# Side-chain replacements in a minibinder against a bacterial deaminase

The target, a polymorphic toxin system nucleic acid/nucleotide deaminase from Actinocrispum wychmicini (possibly a single domain): MSASITNSHGDSYPPQAAGLVENLPQRVTPSAQERTVGVTRIGDRVLPPIMSGYDPVFSELACRRLAAIGIDPAMLKSHVEVKLAALMIDTGQTQATVAINYTPCGFEVRRFAPDTCHRVLDDMLPPGYTLTVYGTTQDNAPFEWTYGRRNG

The starting 68-residue minibinder: SDEEERIMRILPILMRNFADVVAKEEKEEEDEDDEYRKEEIREAREELIQQMKILIELMEIIMEKRRQ

Folding the sequences together gives this model.
């Protein structure tokens, strides 16, 4: 059995993301024109997709949460993972998984990169909240990372 | 609980915020004379309505937990 699953676009994801990745668009190419899409599962429900980009409700929730931890929200407030984390906090959803057609920003950077999703999600989520992100890398490998502080 | 009460207070506020933005964008589309700009406003409003569906699902999750 393969350690990954492949959706209709040929993008490889962790097998645990089955049921989420079938409706994702192809992996984002690093261009300013393509949007990250996230398909979220909470419990046994799959939510409608969350899109990257500014929106006046979800991005403003994200902005407030980023500001509360001292992070300049200008870029991250529009990211799927950050908008979802803010929604989790405001709705009391302590556990969520999301599959995205990309990887969290900052994951592949080895030097200091303070304003990236990979750096800020652990600080943003309160104790007891966890977010697992499934993705697909530029080398077509499955990506998985769980953010949060498990000891609350 | 206090956490549950906070969440139930916040959800209507978020839904009202979405509804207010949708209504504002509907009026902006009606007031716009340029057909290209009207289409851009309409597309942004339609996307916002799709994002509201996420809140509806979250409300259903919360209400289901309360019944249990």
């Amino acid at each position: 059995m393969s350690a990954s699953i492949t959706n209709s676009h040929g993008d490889s994801y962790p097998p645990q993301a089955a049921g989420l990745v079938e409706n994702l668009p192809q992996r984002v190419t690093p261009s300013a024109q393509e949007r990250t899409v996230g398909v979220t599962r909470i419990g046994d429900r799959v939510l409608p997709p969350i899109m990257s980009g500014y929106d006046p409700v979800f991005s403003e929730l994200a902005c407030r949460r980023l500001a509360a931890i001292g992070i300049d929200p200008a870029m991250l407030k529009s990211h799927v993972e950050v908008k979802l984390a803010a929604l989790m906090i405001d709705t009391g959803q302590t556990q969520a998984t999301v599959a995205i057609n990309y990887t969290p920003c900052g994951f592949e950077v080895r030097r200091f990169a303070p304003d990236t999703c990979h750096r800020v999600l652990d600080d943003m989520l309160p104790p007891g909240y966890t977010l697992t992100v499934y993705g697909t890398t530029q080398d077509n490998a499955p990506f998985e990372w769980t953010y949060g502080r498990r000891n609350g | 609980s206090d956490e549950e009460e906070r969440i139930m207070r916040i959800l209507p506020i978020l839904m009202r915020n979405f509804a207010d933005v949708v209504a504002k964008e509907e009026k902006e589309e009606e007031d716009e004379d340029d057909e290209y700009r009207k289409e851009e406003i309409r597309e942004a409003r339609e996307e916002l309505i799709q994002q509201m569906k996420i809140l509806i699902e979250l409300m259903e999750i919360i209400m289901e937990k309360r019944r249990q």

The target site combined a hydrophobic surface (Ile42, Leu47, Pro48, Ile50, Phe58, Leu87) with charged neighbours (Arg35, Arg45, Asp55, Lys83). The binder's second helix lay across it, while its first reached target Pro56, Val57, Leu61 and the stretch around Thr91.

All structures and binding outcomes here were predictions, with no affinity measurements behind them. Each design was built on the best so far, the incumbent, and its replacements were carried forward only if it did better.

1. The I7M, I54L, E60I variant was dropped, with weaker predicted binding. In the second helix, Ile60 gave up a salt bridge to target Arg45, while Leu54 kept its hydrophobic partners and added target Leu47. In the first, Met7 shifted toward target Asp90, and Arg6 lost its hydrogen bond to the target's Ile89 backbone. No single cause stood out.

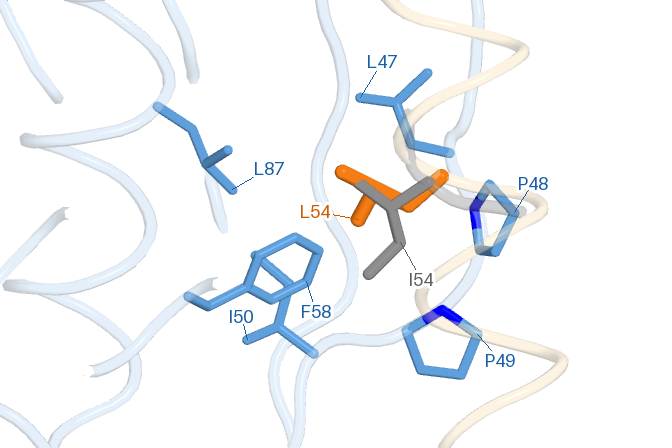
I54L beside target Leu47, Pro48, Ile50 and Phe58, with the old side chain gray, the new one orange and target residues blue. Dashes in these pictures mark polar contacts in a single prediction; the discussion ignores those that don't recur across predictions.

2. Per the model, L14V with E57I probably enhanced recognition, and this became the incumbent. Ile57 traded a salt bridge for nonpolar contact with target Arg45 and stayed against Leu47 and Pro48, plausibly a better match for that greasy patch. Val14 moved from target Leu61 to Val57, and binder Ile10 took over Leu61.

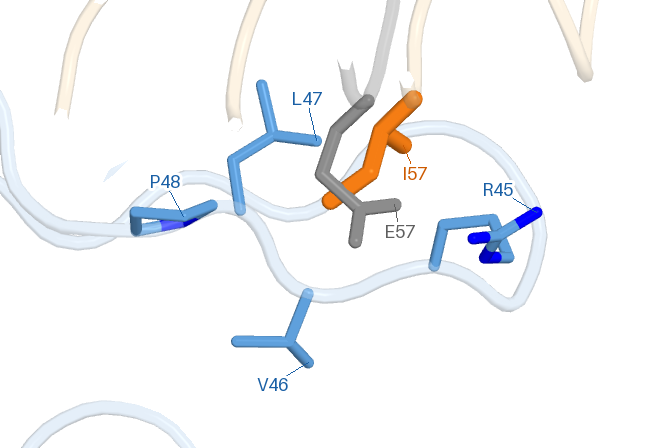
E57I with target Arg45, Leu47 and Pro48.

3. Introduced together, E3D and E60K were neutral for predicted binding and were not retained. Asp3 still touched target Thr91. Lys60 forfeited the salt bridge to target Arg45, which suggested that this ion pair was dispensable.

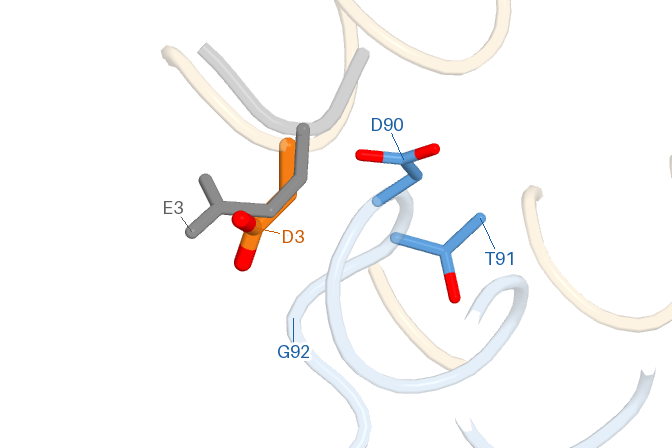
E3D with target Asp90, Thr91 and Gly92.

4. The E3N, E47V, Q51K variant was predicted to bind far worse. Asn3 only grazed target Thr91. In the second helix, Val47 abandoned the salt bridge to target Arg35, and Lys51 lay against target Asp55 without the glutamine's hydrogen bond. Losing those polar anchors may have been costly.

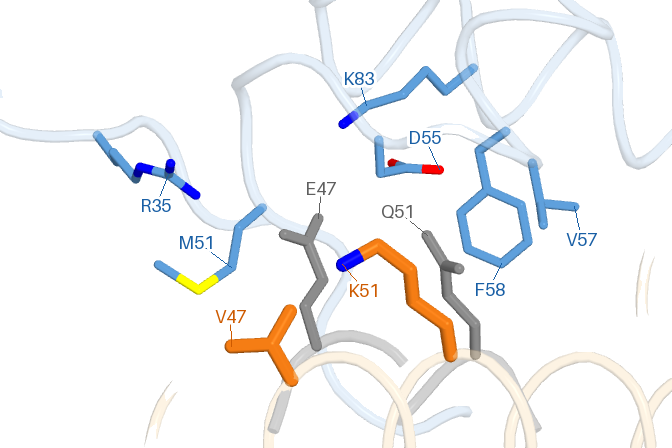
Q51K and E47V with target Arg35, Asp55 and Phe58.

5. In the model, V14L, E47K, L58F and E60D severely impaired recognition. Lys47 put a positive charge beside target Arg35, likely replacing attraction with repulsion, and Leu14 lost target Val57. Asp60 kept its salt bridge and Phe58 reached more of the target, including Ile42 and Met88, but broader contact did not rescue the design.

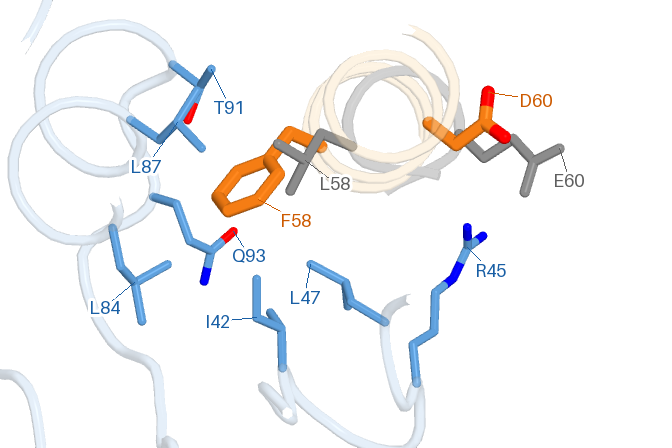
L58F and E60D with target Ile42, Arg45, Leu87 and Thr91.

6. Together, E3L, R6S, I7T and E47D were a predicted setback. Asp47 preserved the salt bridge to target Arg35 but lost Met51, perhaps for lack of reach. In the first helix, Leu3 moved to target Gly92, Ser6 stayed by Asp90 and Thr7 scarcely met Thr91.

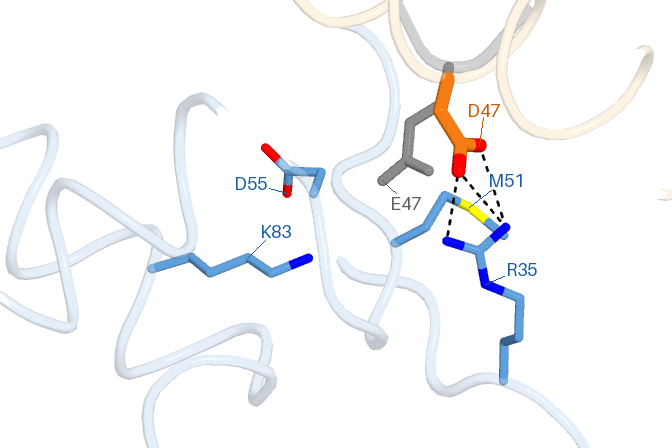
E47D with target Arg35, Met51 and Lys83.

7. The I10T, E47L, Q51T variant fared far worse in prediction. It could not be placed reliably, so its contacts were unknown. The replaced side chains had covered target Leu61 and made polar links to Arg35 and Asp55.

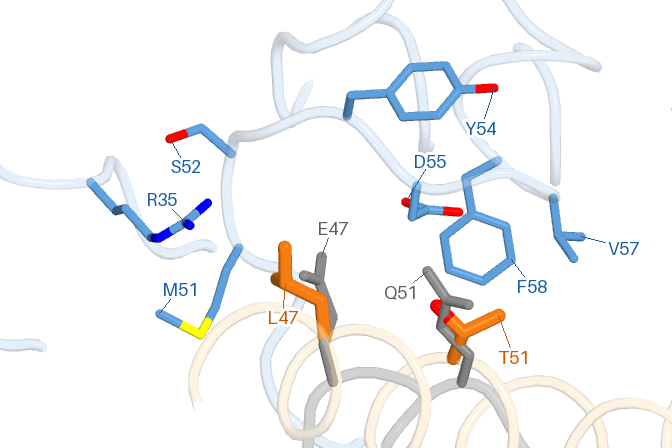
E47L and Q51T with target Arg35, Asp55 and Phe58.

8. By the model's account, E3D, Q50L, K53E and K65R probably improved recognition, giving a new incumbent. Arg65 hydrogen-bonded to target Gln93, which the lysine had only brushed. Leu50 offered target Pro48 and Pro49 a nonpolar partner suited to their rings, while Glu53 drew away from Pro48 and Asp3 stayed on Thr91. The credit could not be divided.

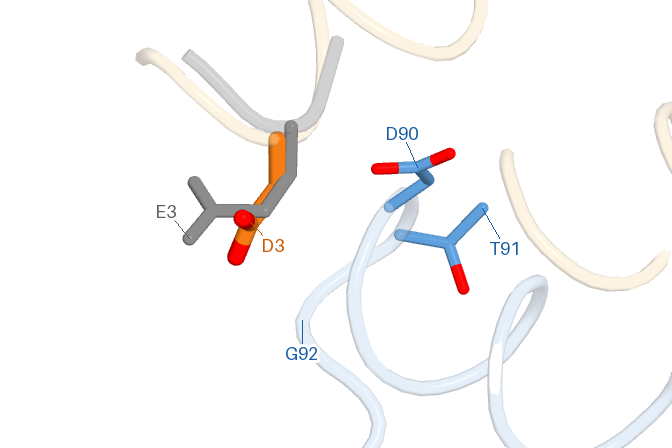
E3D with target Asp90, Thr91 and Gly92.

9. Introduced into this binder, N17G, L50F, I54V and E64D were a large predicted setback. Gly17 lost target Pro56, Phe50 left target Pro48 and Pro49 for Met51, and the smaller Val54 no longer reached target Ile50. Position 64 made no lasting contact either way. The hydrophobic fit had probably loosened.

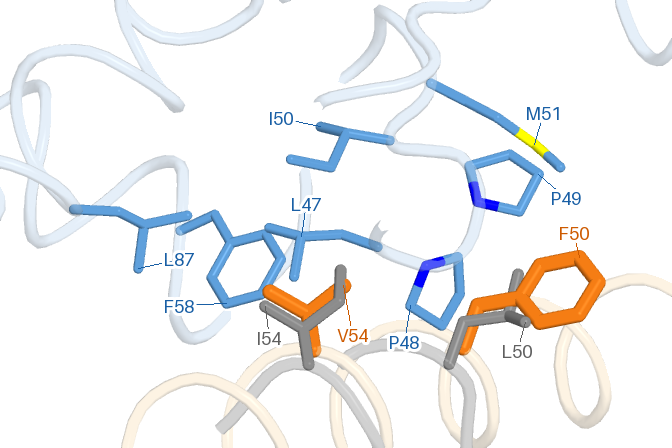
I54V and L50F with target Pro48, Pro49, Ile50 and Met51.

10. The I10L, N17K, I54L, R65F variant was rejected, with much weaker modelled binding. Leu10 left target Leu61, Leu54 lost target Phe58, and Phe65 could not hydrogen-bond to target Gln93; Lys17 stayed on Pro56. Leucine's different branching may have suited position 54 less well, although it never appeared alone.

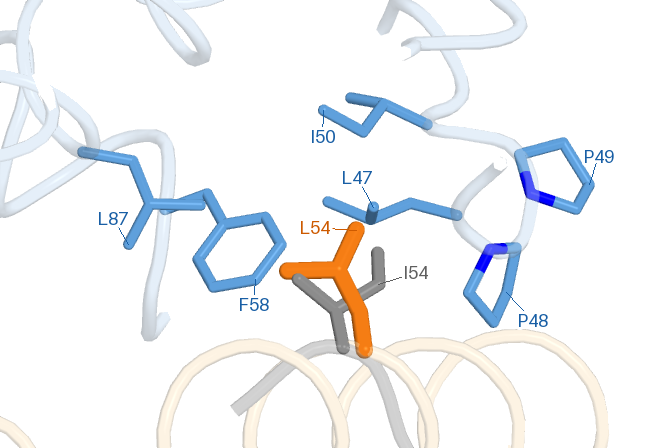
I54L with target Leu47, Pro48, Ile50 and Phe58.

11. Per the model, I10L, I13A and E46K probably impaired recognition. Leu10 still met target Leu61, position 13 remained marginal to target Val57, and position 46 stayed off the interface. The contacts did not explain the decline.

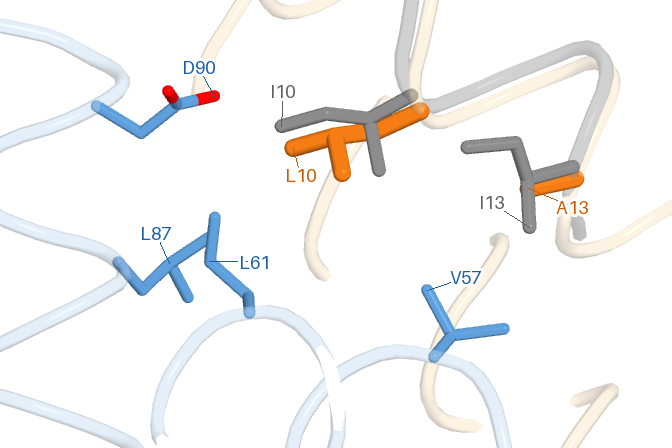
I10L and I13A with target Val57 and Leu61.

12. Together, I7T, A44L and I56A were an improvement for predicted binding and made the new incumbent. Thr7 kept target Thr91, Leu44 skimmed target Pro56, and position 56 of the binder remained out of contact. Binder Ile13 settled against target Val57, but such modest shifts left the gain largely unexplained.

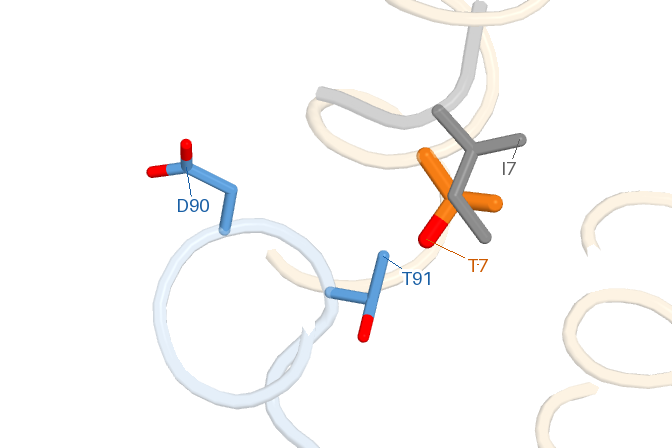
I7T with target Asp90 and Thr91.

13. The E53Q, R65Q variant was predicted to bind far worse. Gln65 kept the hydrogen bond to target Gln93, and Gln53 moved onto target Pro48. Elsewhere, binder Glu47 lost a salt bridge to target Lys83, and binder Leu58 lost target Leu87 and Gln93, hinting that the second helix sat less well.

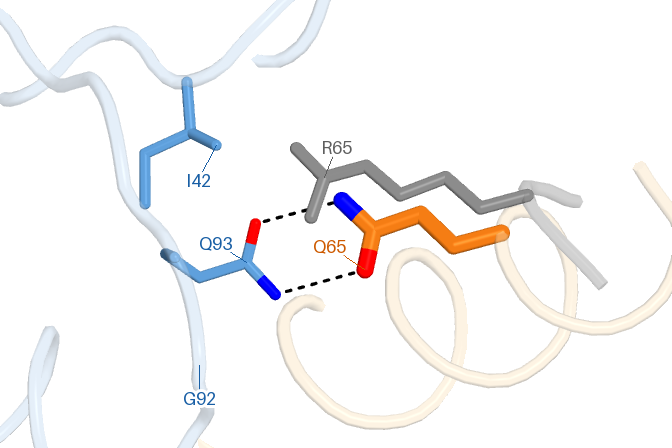
R65Q with target Ile42, Gly92 and Gln93.

14. In the model, N17A and K38V probably left recognition intact, and the incumbent stood. Ala17 only brushed target Pro56, where the asparagine had rested, and position 38 stayed clear of the target. That proline contact apparently mattered little.

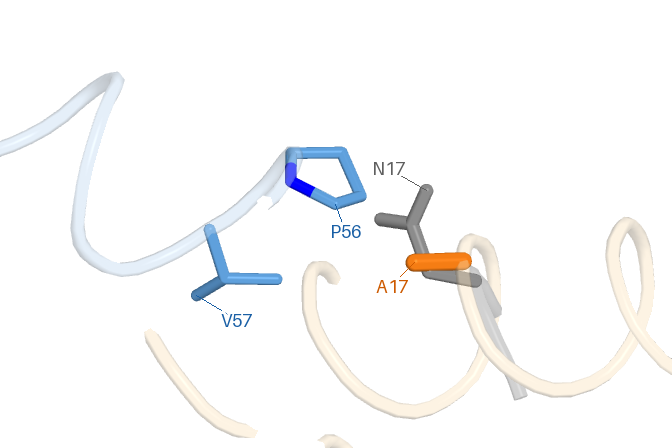
N17A with target Pro56 and Val57.

15. Introduced together, R6Q, Q51L, I61P and R65E were a severe predicted setback. No dependable complex emerged. The old residues had hydrogen-bonded to target Ile89, Asp55 and Gln93 and covered Ile42, and a proline could also have disrupted the second helix.

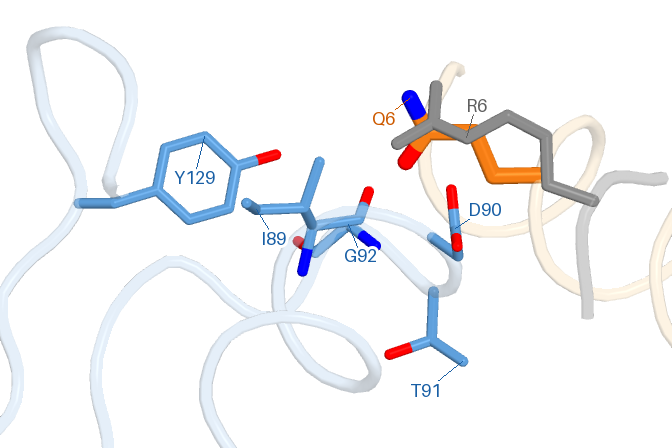
R6Q with target Ile89 and Asp90.

16. The L44K, L50M, Q51N, I62V variant was dropped, with far weaker predicted binding. Met50 and Asn51 kept their predecessors' partners, Val62 met target Thr91, and Lys44 was out of contact. Binder Asp3 and Arg6 lost their hold on target Ile89 to Thr91, though the local contacts did not show why.

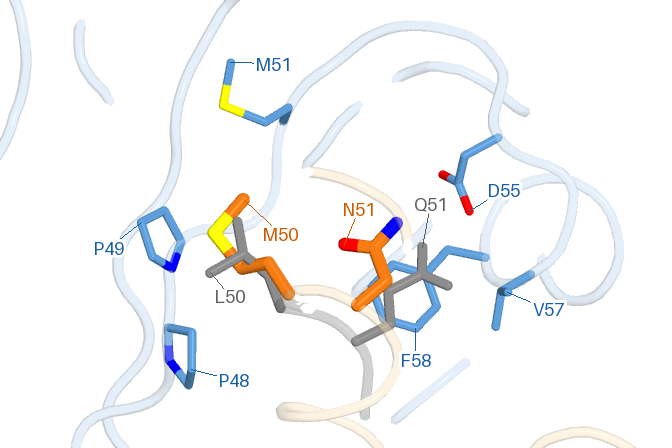
Q51N and L50M with target Pro48, Pro49, Asp55 and Phe58.

17. Per the model, D3V, E47M, I57D and R65Q probably weakened recognition. Met47 stayed against target Met51 and Asp55 but could not pair with Arg35 or Lys83, although binder Glu43 picked up Arg35. Asp57 formed a salt bridge to target Arg45 and lost Pro48, again suggesting that nonpolar coverage served better there. Val3 and Gln65 kept their positions' contacts.

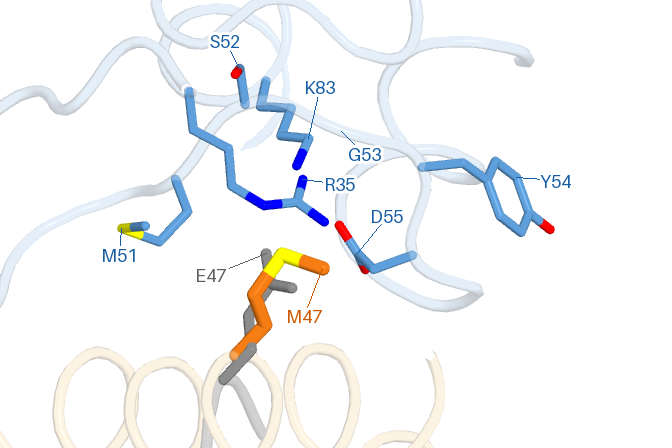
E47M with target Arg35, Met51, Asp55 and Lys83.

18. Together, N17T, L58N, E60K and R65Q were a large setback for predicted binding. The binder's placement was too uncertain to read contacts. Polar Asn58 was a plausible liability where leucine had covered target Leu87 and Thr91, but it was not isolated.

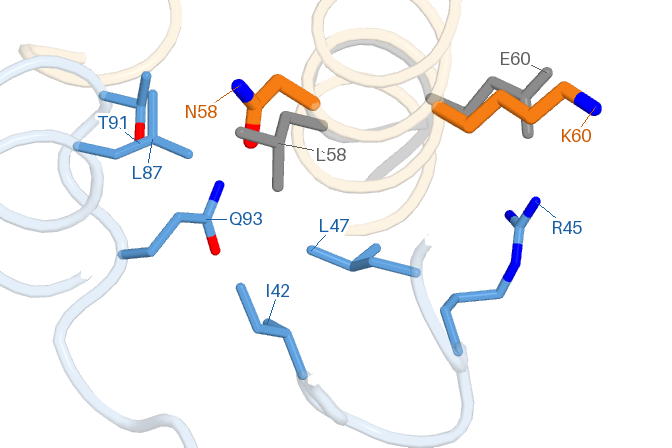
L58N and E60K, laid onto the earlier design's pose, with target Arg45, Leu87 and Thr91.

19. The L11Q, E47M variant was expected to bind far worse. Met47 lacked the salt bridges to target Arg35 and Lys83, the binder shifted, and its Asp3 and Arg6 let go of the target. Position 11 made no lasting target contact, but a glutamine there might have disturbed the binder's own core.

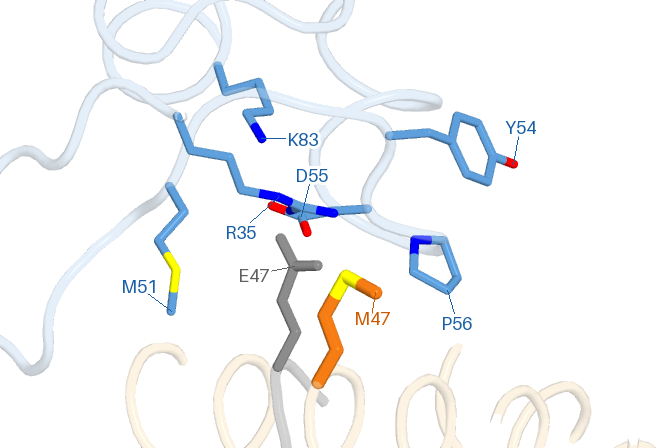
E47M with target Arg35, Asp55 and Lys83.

Design 12 was the best overall, with a confidently modelled interface and much better predicted binding than the start. It carried E3D, I7T, L14V, A44L, Q50L, K53E, I56A, E57I and K65R.

Its sequence: SDDEERTMRILPIVMRNFADVVAKEEKEEEDEDDEYRKEEIRELREELILQMEILAILMEIIMERRRQ

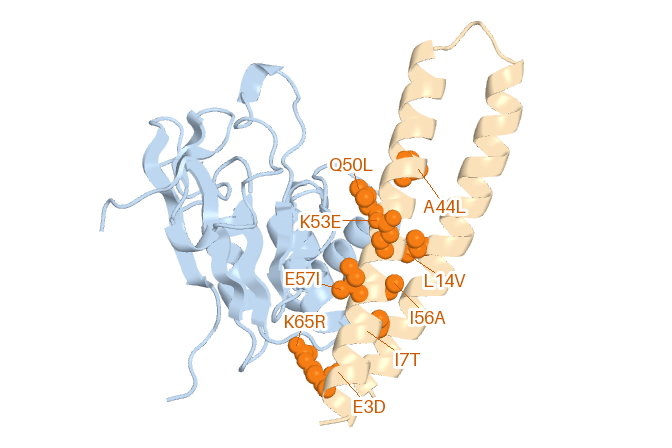
The final complex, with the target pale blue, the binder pale orange and side chains differing from the start as orange spheres.

The predictions favored an aliphatic face on the binder's second helix: Leu50 on target Pro48 and Pro49, Ile54 among Leu47, Ile50 and Phe58, Ile57 over Arg45 and Pro48, Leu58 against Leu87, and Ile61 against Ile42. They also favored polar anchors around it: binder Glu47 between target Arg35 and Lys83, Gln51 bonded to Asp55, and Arg65 bonded to Gln93. On the first helix, they favored Arg6 at the target's Ile89 backbone, Ile10 kept in place, and Val14 against target Val57.

The changes to avoid, though always seen in combination, were any replacement tried at binder Glu47, Gln51, Ile54, Leu58 or Arg65, even a conservative one, and an acid at position 57. The binder's Glu60 salt bridge and Asn17 contact appeared expendable.